Researcher: An arginine on one strand of our target, a bacterial cupin type-2 domain-containing protein, faces the CDR2 loop of a nanobody binder.

The target sequence is: MPHVFTAAHAARLPSMSGRISVDIFRHGSLDVRWYAPFGMDNQTPHDRDEVYVVASGEGHFRCEGELTPCRAGDLIFAPAGSEHRFEDFSADFGAWMILCGPKGGEAP

The starting nanobody is: QVQLVESGGGLVRTGGSLRLSCAASGSGSRFVNFKWYRQAPGLQREWIATIYLGGSVDYASSVEGRFTGSRENEETVYLYLNNLEPEDTAVYYCEVLDFSSARFYWGQGTQVTVSS

The two are predicted to dock like this:
């Protein structure tokens, strides 16, 4: 699947299913989505490690109680099973969301 | 312009099998994920499978183990319906996400009828 997925095209994807993310592709354990929340981010923990790459806008990332500002260009890691969400995000906030690895996260 | 065409439906006996096809076409399109739905008379449309770009497939529990999805290329997917039961009688629909236009497209459906 040698495709270039641009953030400009991804930002136009519909969010009409009541979801805050749109599935882009899956390959083995790699699961890539476009994440663009409306209003409140009410996501529940995933059982795999997650990476977000902020493509547009700005906001704050809350993970296990800690709140950190983030903006386009930032890379964010959320461990498997962590409680996390974005808060106070701009209307144009969008990020690539990547889940990878085994259920329960990587072990040493 | 994107066009999405399902085919392969028909009348089969209980225990029979069918292969459904869904073919998408369109200049400049980037077809990502295909989904299969079905709708029996008087019921709501039911999601049955998602075939991801990359070939992975998720199934609804109602069809897991009996139905198999596969992807030939970016434009064409199949749904193999095995061990069919009368309860599988429905119009089967395909939906595709075209990443370039940022739109979902539906076909007109293909009828599957399972007789006793």

How do they meet?

Modeller: That arginine is R26, numbering sequentially along each chain rather than by an antibody scheme. The binder's CDR1 lies against target H3, F5 and D23, while CDR3 covers the region from H9 to P14. All structures and binding outcomes here are computed predictions, not measurements.

Researcher: With the mutation L97→A, does the nanobody hold the target more or less tightly?

Modeller: Far less tightly, by prediction. L97 in CDR3 rests against target L13, and with alanine the model finds no reliable binding arrangement. The leucine probably supplies essential hydrophobic support. The starting design remains the current lead.

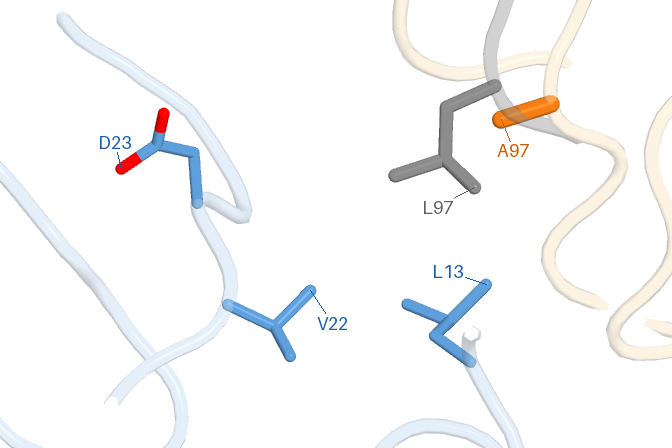
L97→A, with the old side chain gray, the new one orange, and target L13, V22 and D23 blue. In every panel, a dashed line is a polar contact in that particular model; the text goes by what most predictions agree on, which may be fewer bonds.

Researcher: Does G55→D improve or spoil binding?

Modeller: It is predicted to improve it. The CDR2 glycine only grazes target R26. Aspartate makes a backbone-to-backbone hydrogen bond there, touches and hydrogen-bonds to target H27, and bonds to the G28 backbone, which probably secures the loop. D55 joins the current lead.

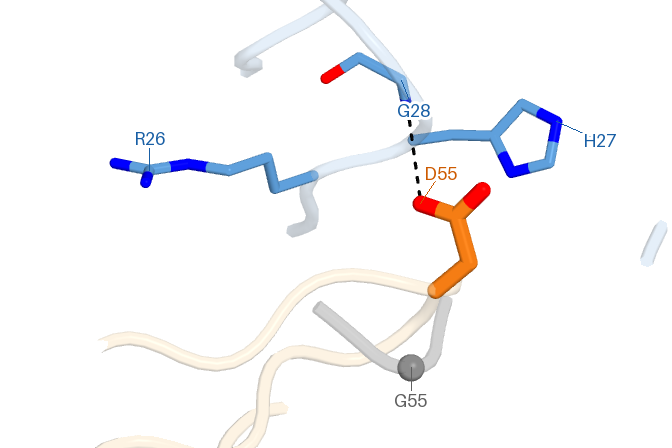
G55→D with target R26, H27 and G28.

Researcher: What happens to affinity with F104→L?

Modeller: Predicted affinity holds steady. This CDR3 residue trades target P14 for M16, while binder L97 picks up P14, apparently an even exchange of nonpolar contacts. F104 stays.

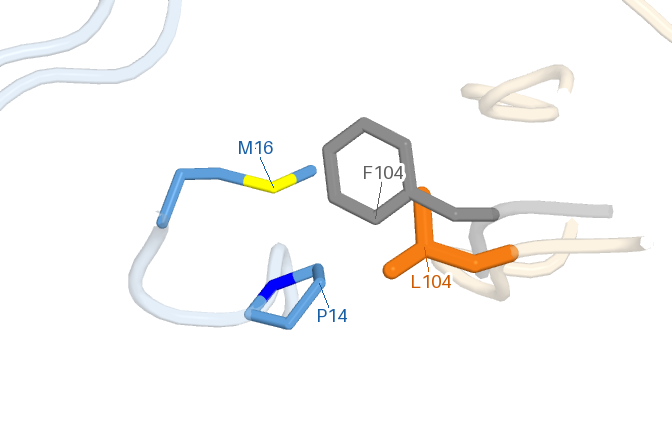
F104→L with target P14 and M16.

Researcher: Does N33→Y tighten or loosen the complex?

Modeller: It loosens the modelled complex. N33 in CDR1 hydrogen-bonds to the backbone of target D23, whereas tyrosine merely leans on that residue. The ring may be too bulky so near the strand, and N33 stays.

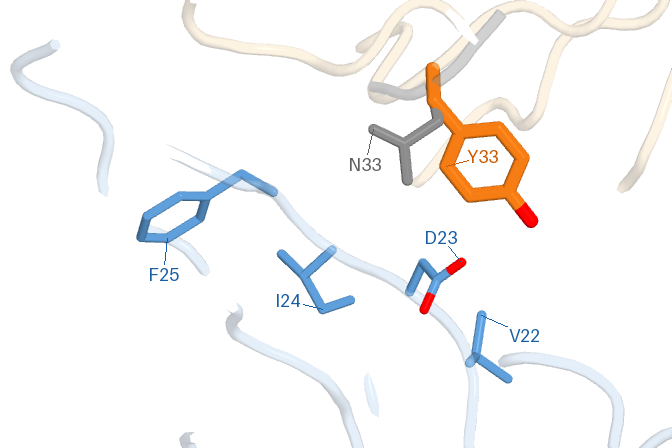
N33→Y with target V22, D23, I24 and F25.

Researcher: True or false: G54→L changes binding very little.

Modeller: True, in the prediction. The CDR2 glycine skims target M1 and R26. Leucine reaches target F25 and H27, but binder L53 loses its F25 contact and its backbone bond to R26. Gain and loss seem to cancel, so G54 stays.

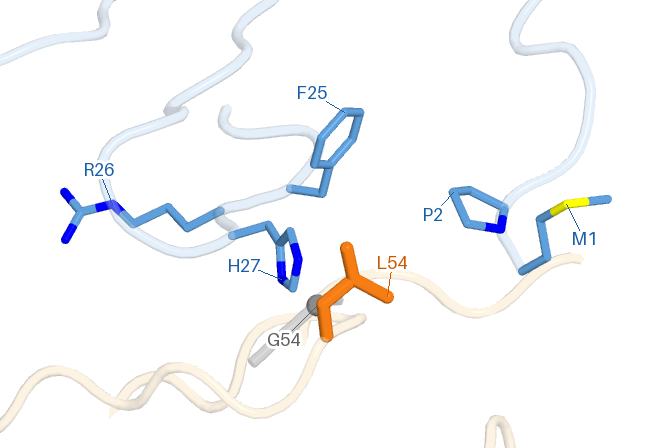
G54→L with target M1, F25, R26 and H27.

Researcher: Would N33→A be preferred over the current lead?

Modeller: No, neither is predicted to bind better. The bond to target D23 disappears, while binder E95 gains a salt bridge to target R19 and binder F104 also meets R19. Either these compensate or the bond matters little. N33 is retained.

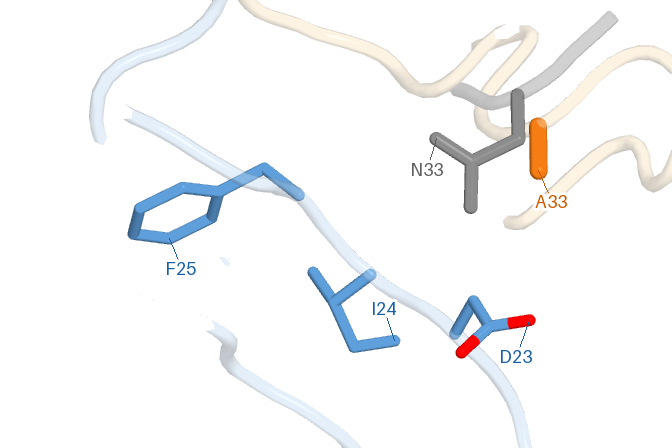
N33→A with target D23, I24 and F25.

Researcher: This step pairs Y52→F with S100→Y. Better or worse?

Modeller: Better; predicted binding improves, and both are kept. In CDR2, F52 still lies against target D23 and R26 but lacks tyrosine's hydrogen bond to R26. In CDR3, serine hardly reaches target H9 and R12, whereas Y100 presses against H9 and makes a backbone hydrogen bond to R12. This step alone cannot divide the credit.

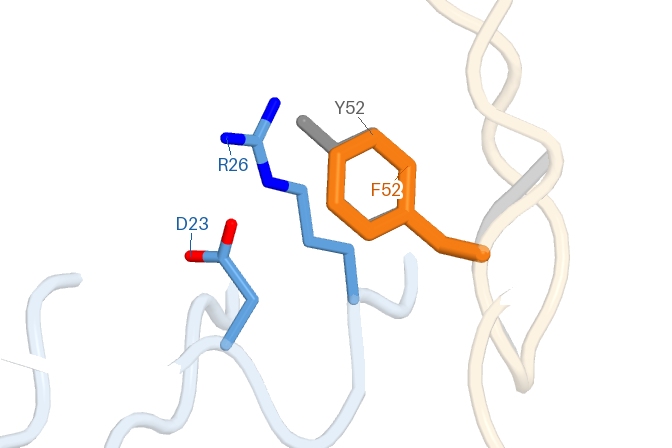
Y52→F with target D23 and R26.

Researcher: Do R30→M and F52→W together improve or spoil binding?

Modeller: They are expected to spoil it, so neither is kept. CDR1 residue 30 moves from target P2 to H3 and F5. Tryptophan keeps phenylalanine's partners, but binder D55 loses its packing against target H27 and its bonds to R26 and G28. The larger ring may displace CDR2, though either mutation could be responsible.

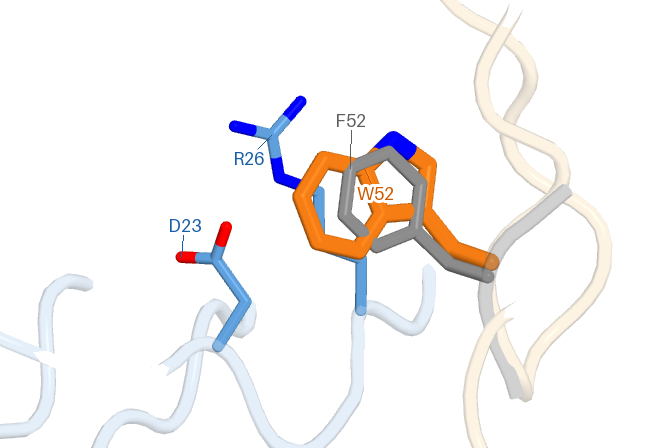
F52→W with target D23 and R26.

Researcher: What does N33→L do to affinity?

Modeller: Computed affinity falls, and N33 stays. Leucine touches target D23 without the hydrogen bond. Binder R30 gains target H3, and binder K35 escapes the like charge of target R19, but that is not enough. Since alanine is tolerated and tyrosine is not, bulk seems the likelier problem.

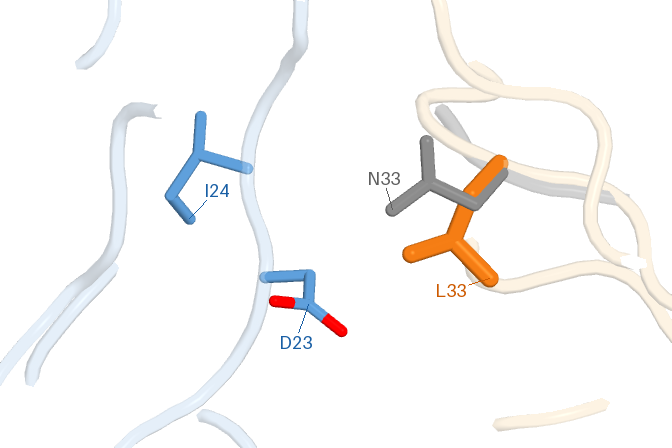
N33→L with target D23 and I24.

Researcher: Is the complex tighter or looser with R30→L?

Modeller: Tighter, as modelled. Arginine contacts target P2, while leucine reaches both P2 and F5. A nonpolar side chain plausibly suits those two nonpolar rings. L30 enters the current lead.

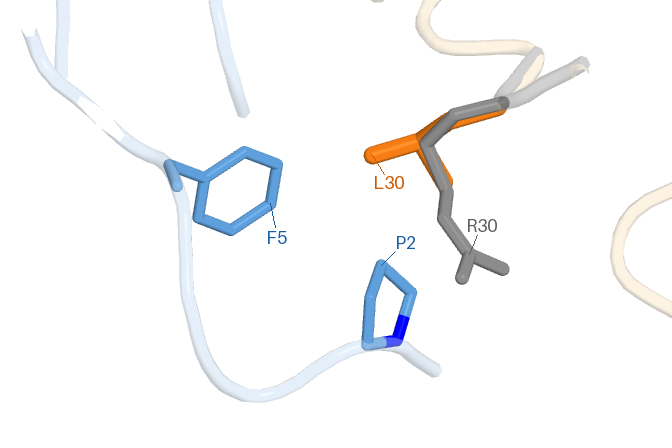
R30→L with target P2 and F5.

Researcher: True or false: the reversion Y100→S makes little difference.

Modeller: False; predicted binding deteriorates sharply. Serine keeps the backbone bond to target R12 but loses the contact with H9. That suggests the aromatic ring against the helix matters, and that it contributes to the earlier paired gain. Y100 stays.

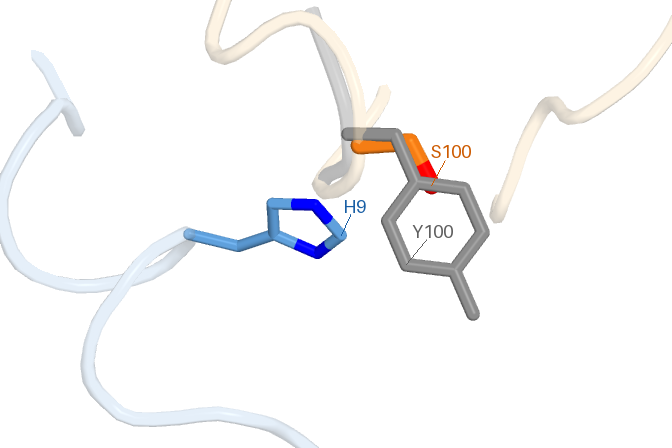
Y100→S with target H9.

Researcher: Would F52→A be preferred for engaging the target?

Modeller: No, the current lead is predicted to bind better. Alanine still touches target R26 but no longer D23, so it probably takes a ring's reach to span both.

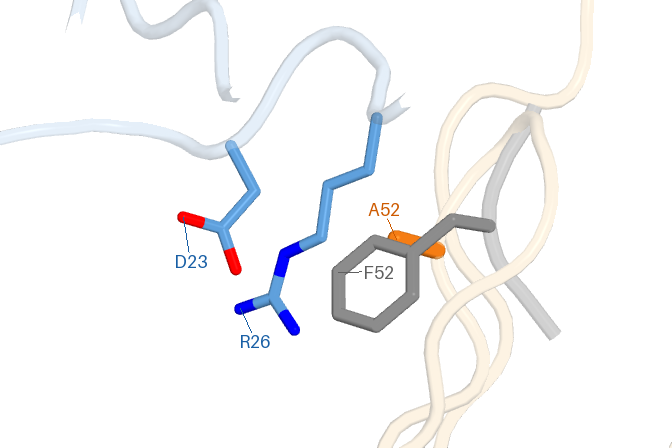
F52→A with target D23 and R26.

Researcher: Does the L53→I variant bind better or worse?

Modeller: Much worse in the model, so L53 stays. This CDR2 leucine nestles among target M1, F5 and F25 and pairs its backbone with R26. Isoleucine retains only F25, and binder D55 loses contacts along target R26 to G28. Branching nearer the backbone may unseat the loop.

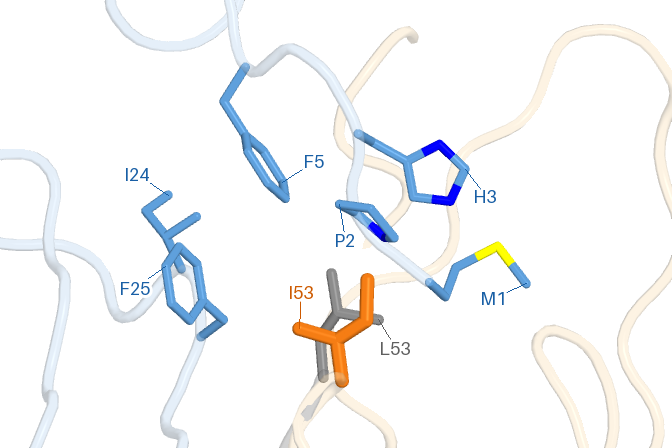
L53→I with target M1, F5, I24 and F25.

Researcher: Does L97→I help or harm binding?

Modeller: It harms predicted binding, and L97 stays. Isoleucine keeps target L13 and even adds P14, so the contacts do not explain the drop.

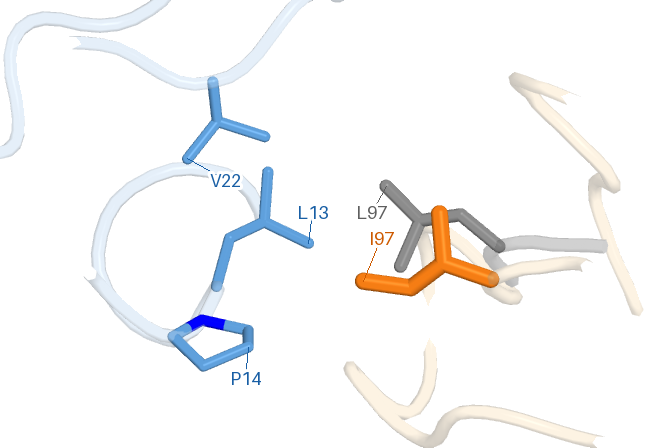
L97→I with target L13, P14 and V22.

Researcher: What happens to affinity with D58→S plus F99→L?

Modeller: Predicted affinity falls, and neither is kept. Serine gives up a CDR2 salt bridge to target R26. In CDR3, F99 fits among target F5, H9, A10, L13 and I24, whereas leucine reaches only H9 and L13. Either loss could matter here.

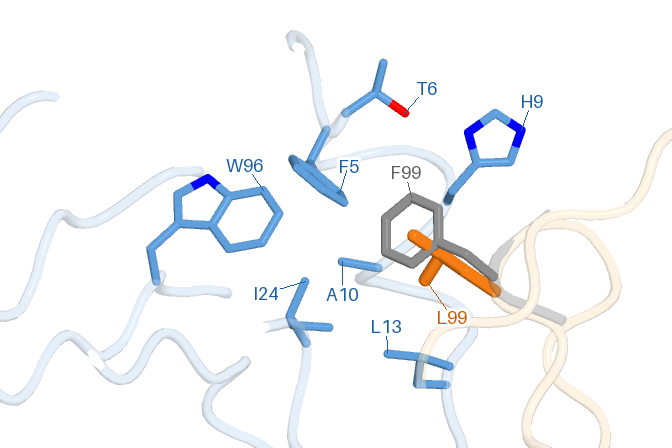
F99→L with target F5, H9, A10, L13 and I24.

Researcher: Does D58→K tighten or loosen the complex?

Modeller: Neither; modelled binding is about the same. Lysine loses the salt bridge to target R26 and finds no lasting partner. The bridge therefore looks dispensable, which casts suspicion on F99→L in the previous step. D58 stays.

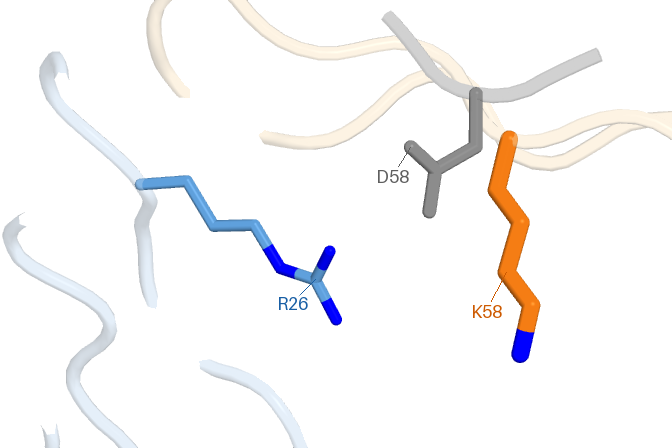
D58→K with target R26.

Researcher: True or false: F99→I leaves binding much as it is.

Modeller: False; computed binding drops steeply. Of the target pocket around phenylalanine, isoleucine touches only L13. Hydrophobicity alone seems insufficient without the broad, flat ring, and F99 stays.

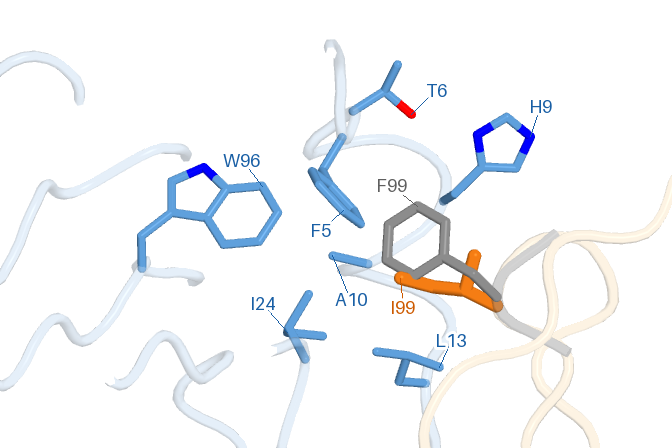
F99→I with target F5, H9, A10, L13 and I24.

Researcher: Would L53→Q be preferred over the current lead?

Modeller: No, the current lead is predicted to bind far better. Glutamine keeps target M1, F25 and the R26 backbone bond but loses F5, and binder D55 no longer rests on target H27. A polar amide probably suits this greasy patch poorly.

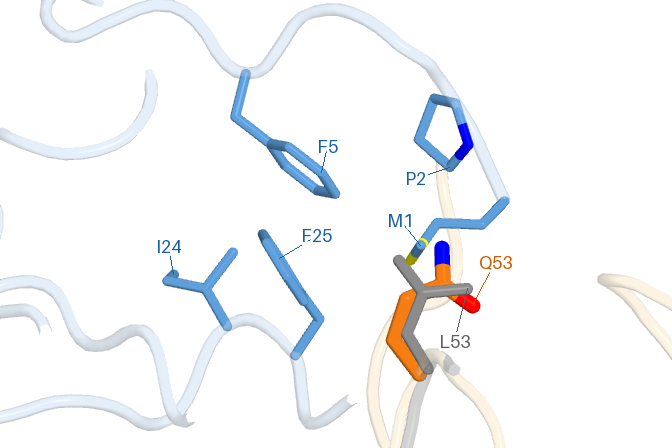
L53→Q with target M1, F5, I24 and F25.

Researcher: How does the V32→I variant compare with the current lead?

Modeller: It is predicted to bind better. The CDR1 valine only brushes target D23 and I24, while isoleucine settles against I24, its extra carbon probably closing a small gap. I32 is kept.

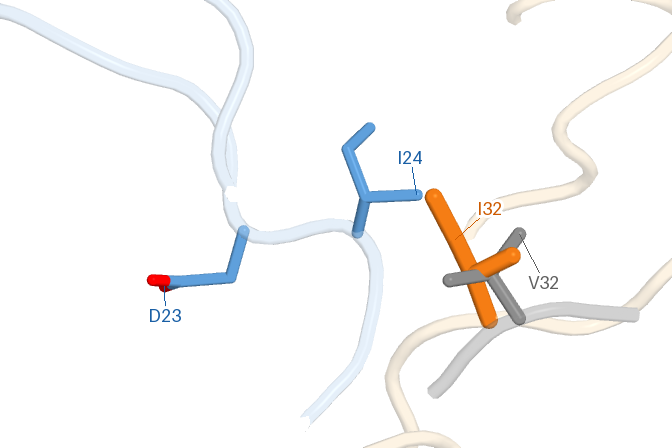
V32→I with target D23 and I24.

Researcher: Which design comes out best overall?

Modeller: The one carrying R30→L, V32→I, Y52→F, G55→D and S100→Y. It is predicted to bind far better than the start, with a confidently modelled interface.

Its sequence is: QVQLVESGGGLVRTGGSLRLSCAASGSGSLFINFKWYRQAPGLQREWIATIFLGDSVDYASSVEGRFTGSRENEETVYLYLNNLEPEDTAVYYCEVLDFYSARFYWGQGTQVTVSS

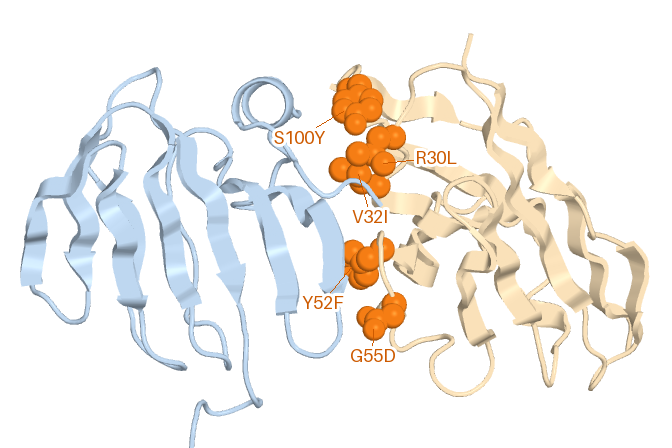
The final complex, with the target pale blue, the binder pale orange, and side chains that differ from the start as orange spheres.

Researcher: What does this target want from a binder?

Modeller: The predictions favor closely fitted nonpolar and aromatic side chains. In CDR3, that means phenylalanine at 99 between target F5, L13 and I24, leucine at 97 against L13, and tyrosine at 100 against H9. In CDR2, they favor leucine at 53 among target M1, F5 and F25, a phenyl ring at 52 across D23 and R26, and aspartate at 55 hydrogen-bonding along R26 to G28. In CDR1, leucine at 30 and isoleucine at 32 extend the nonpolar contact.

They disfavor bulky replacements at binder position 33, shrinking 52, 97 or 100, glutamine at 53, and even seemingly conservative isoleucine at 53, 97 or 99. Binder positions 54, 58 and 104 tolerate the single mutations tried, so shape and backbone hydrogen bonding in CDR2 appear to count for more than pairing a charge with target R26.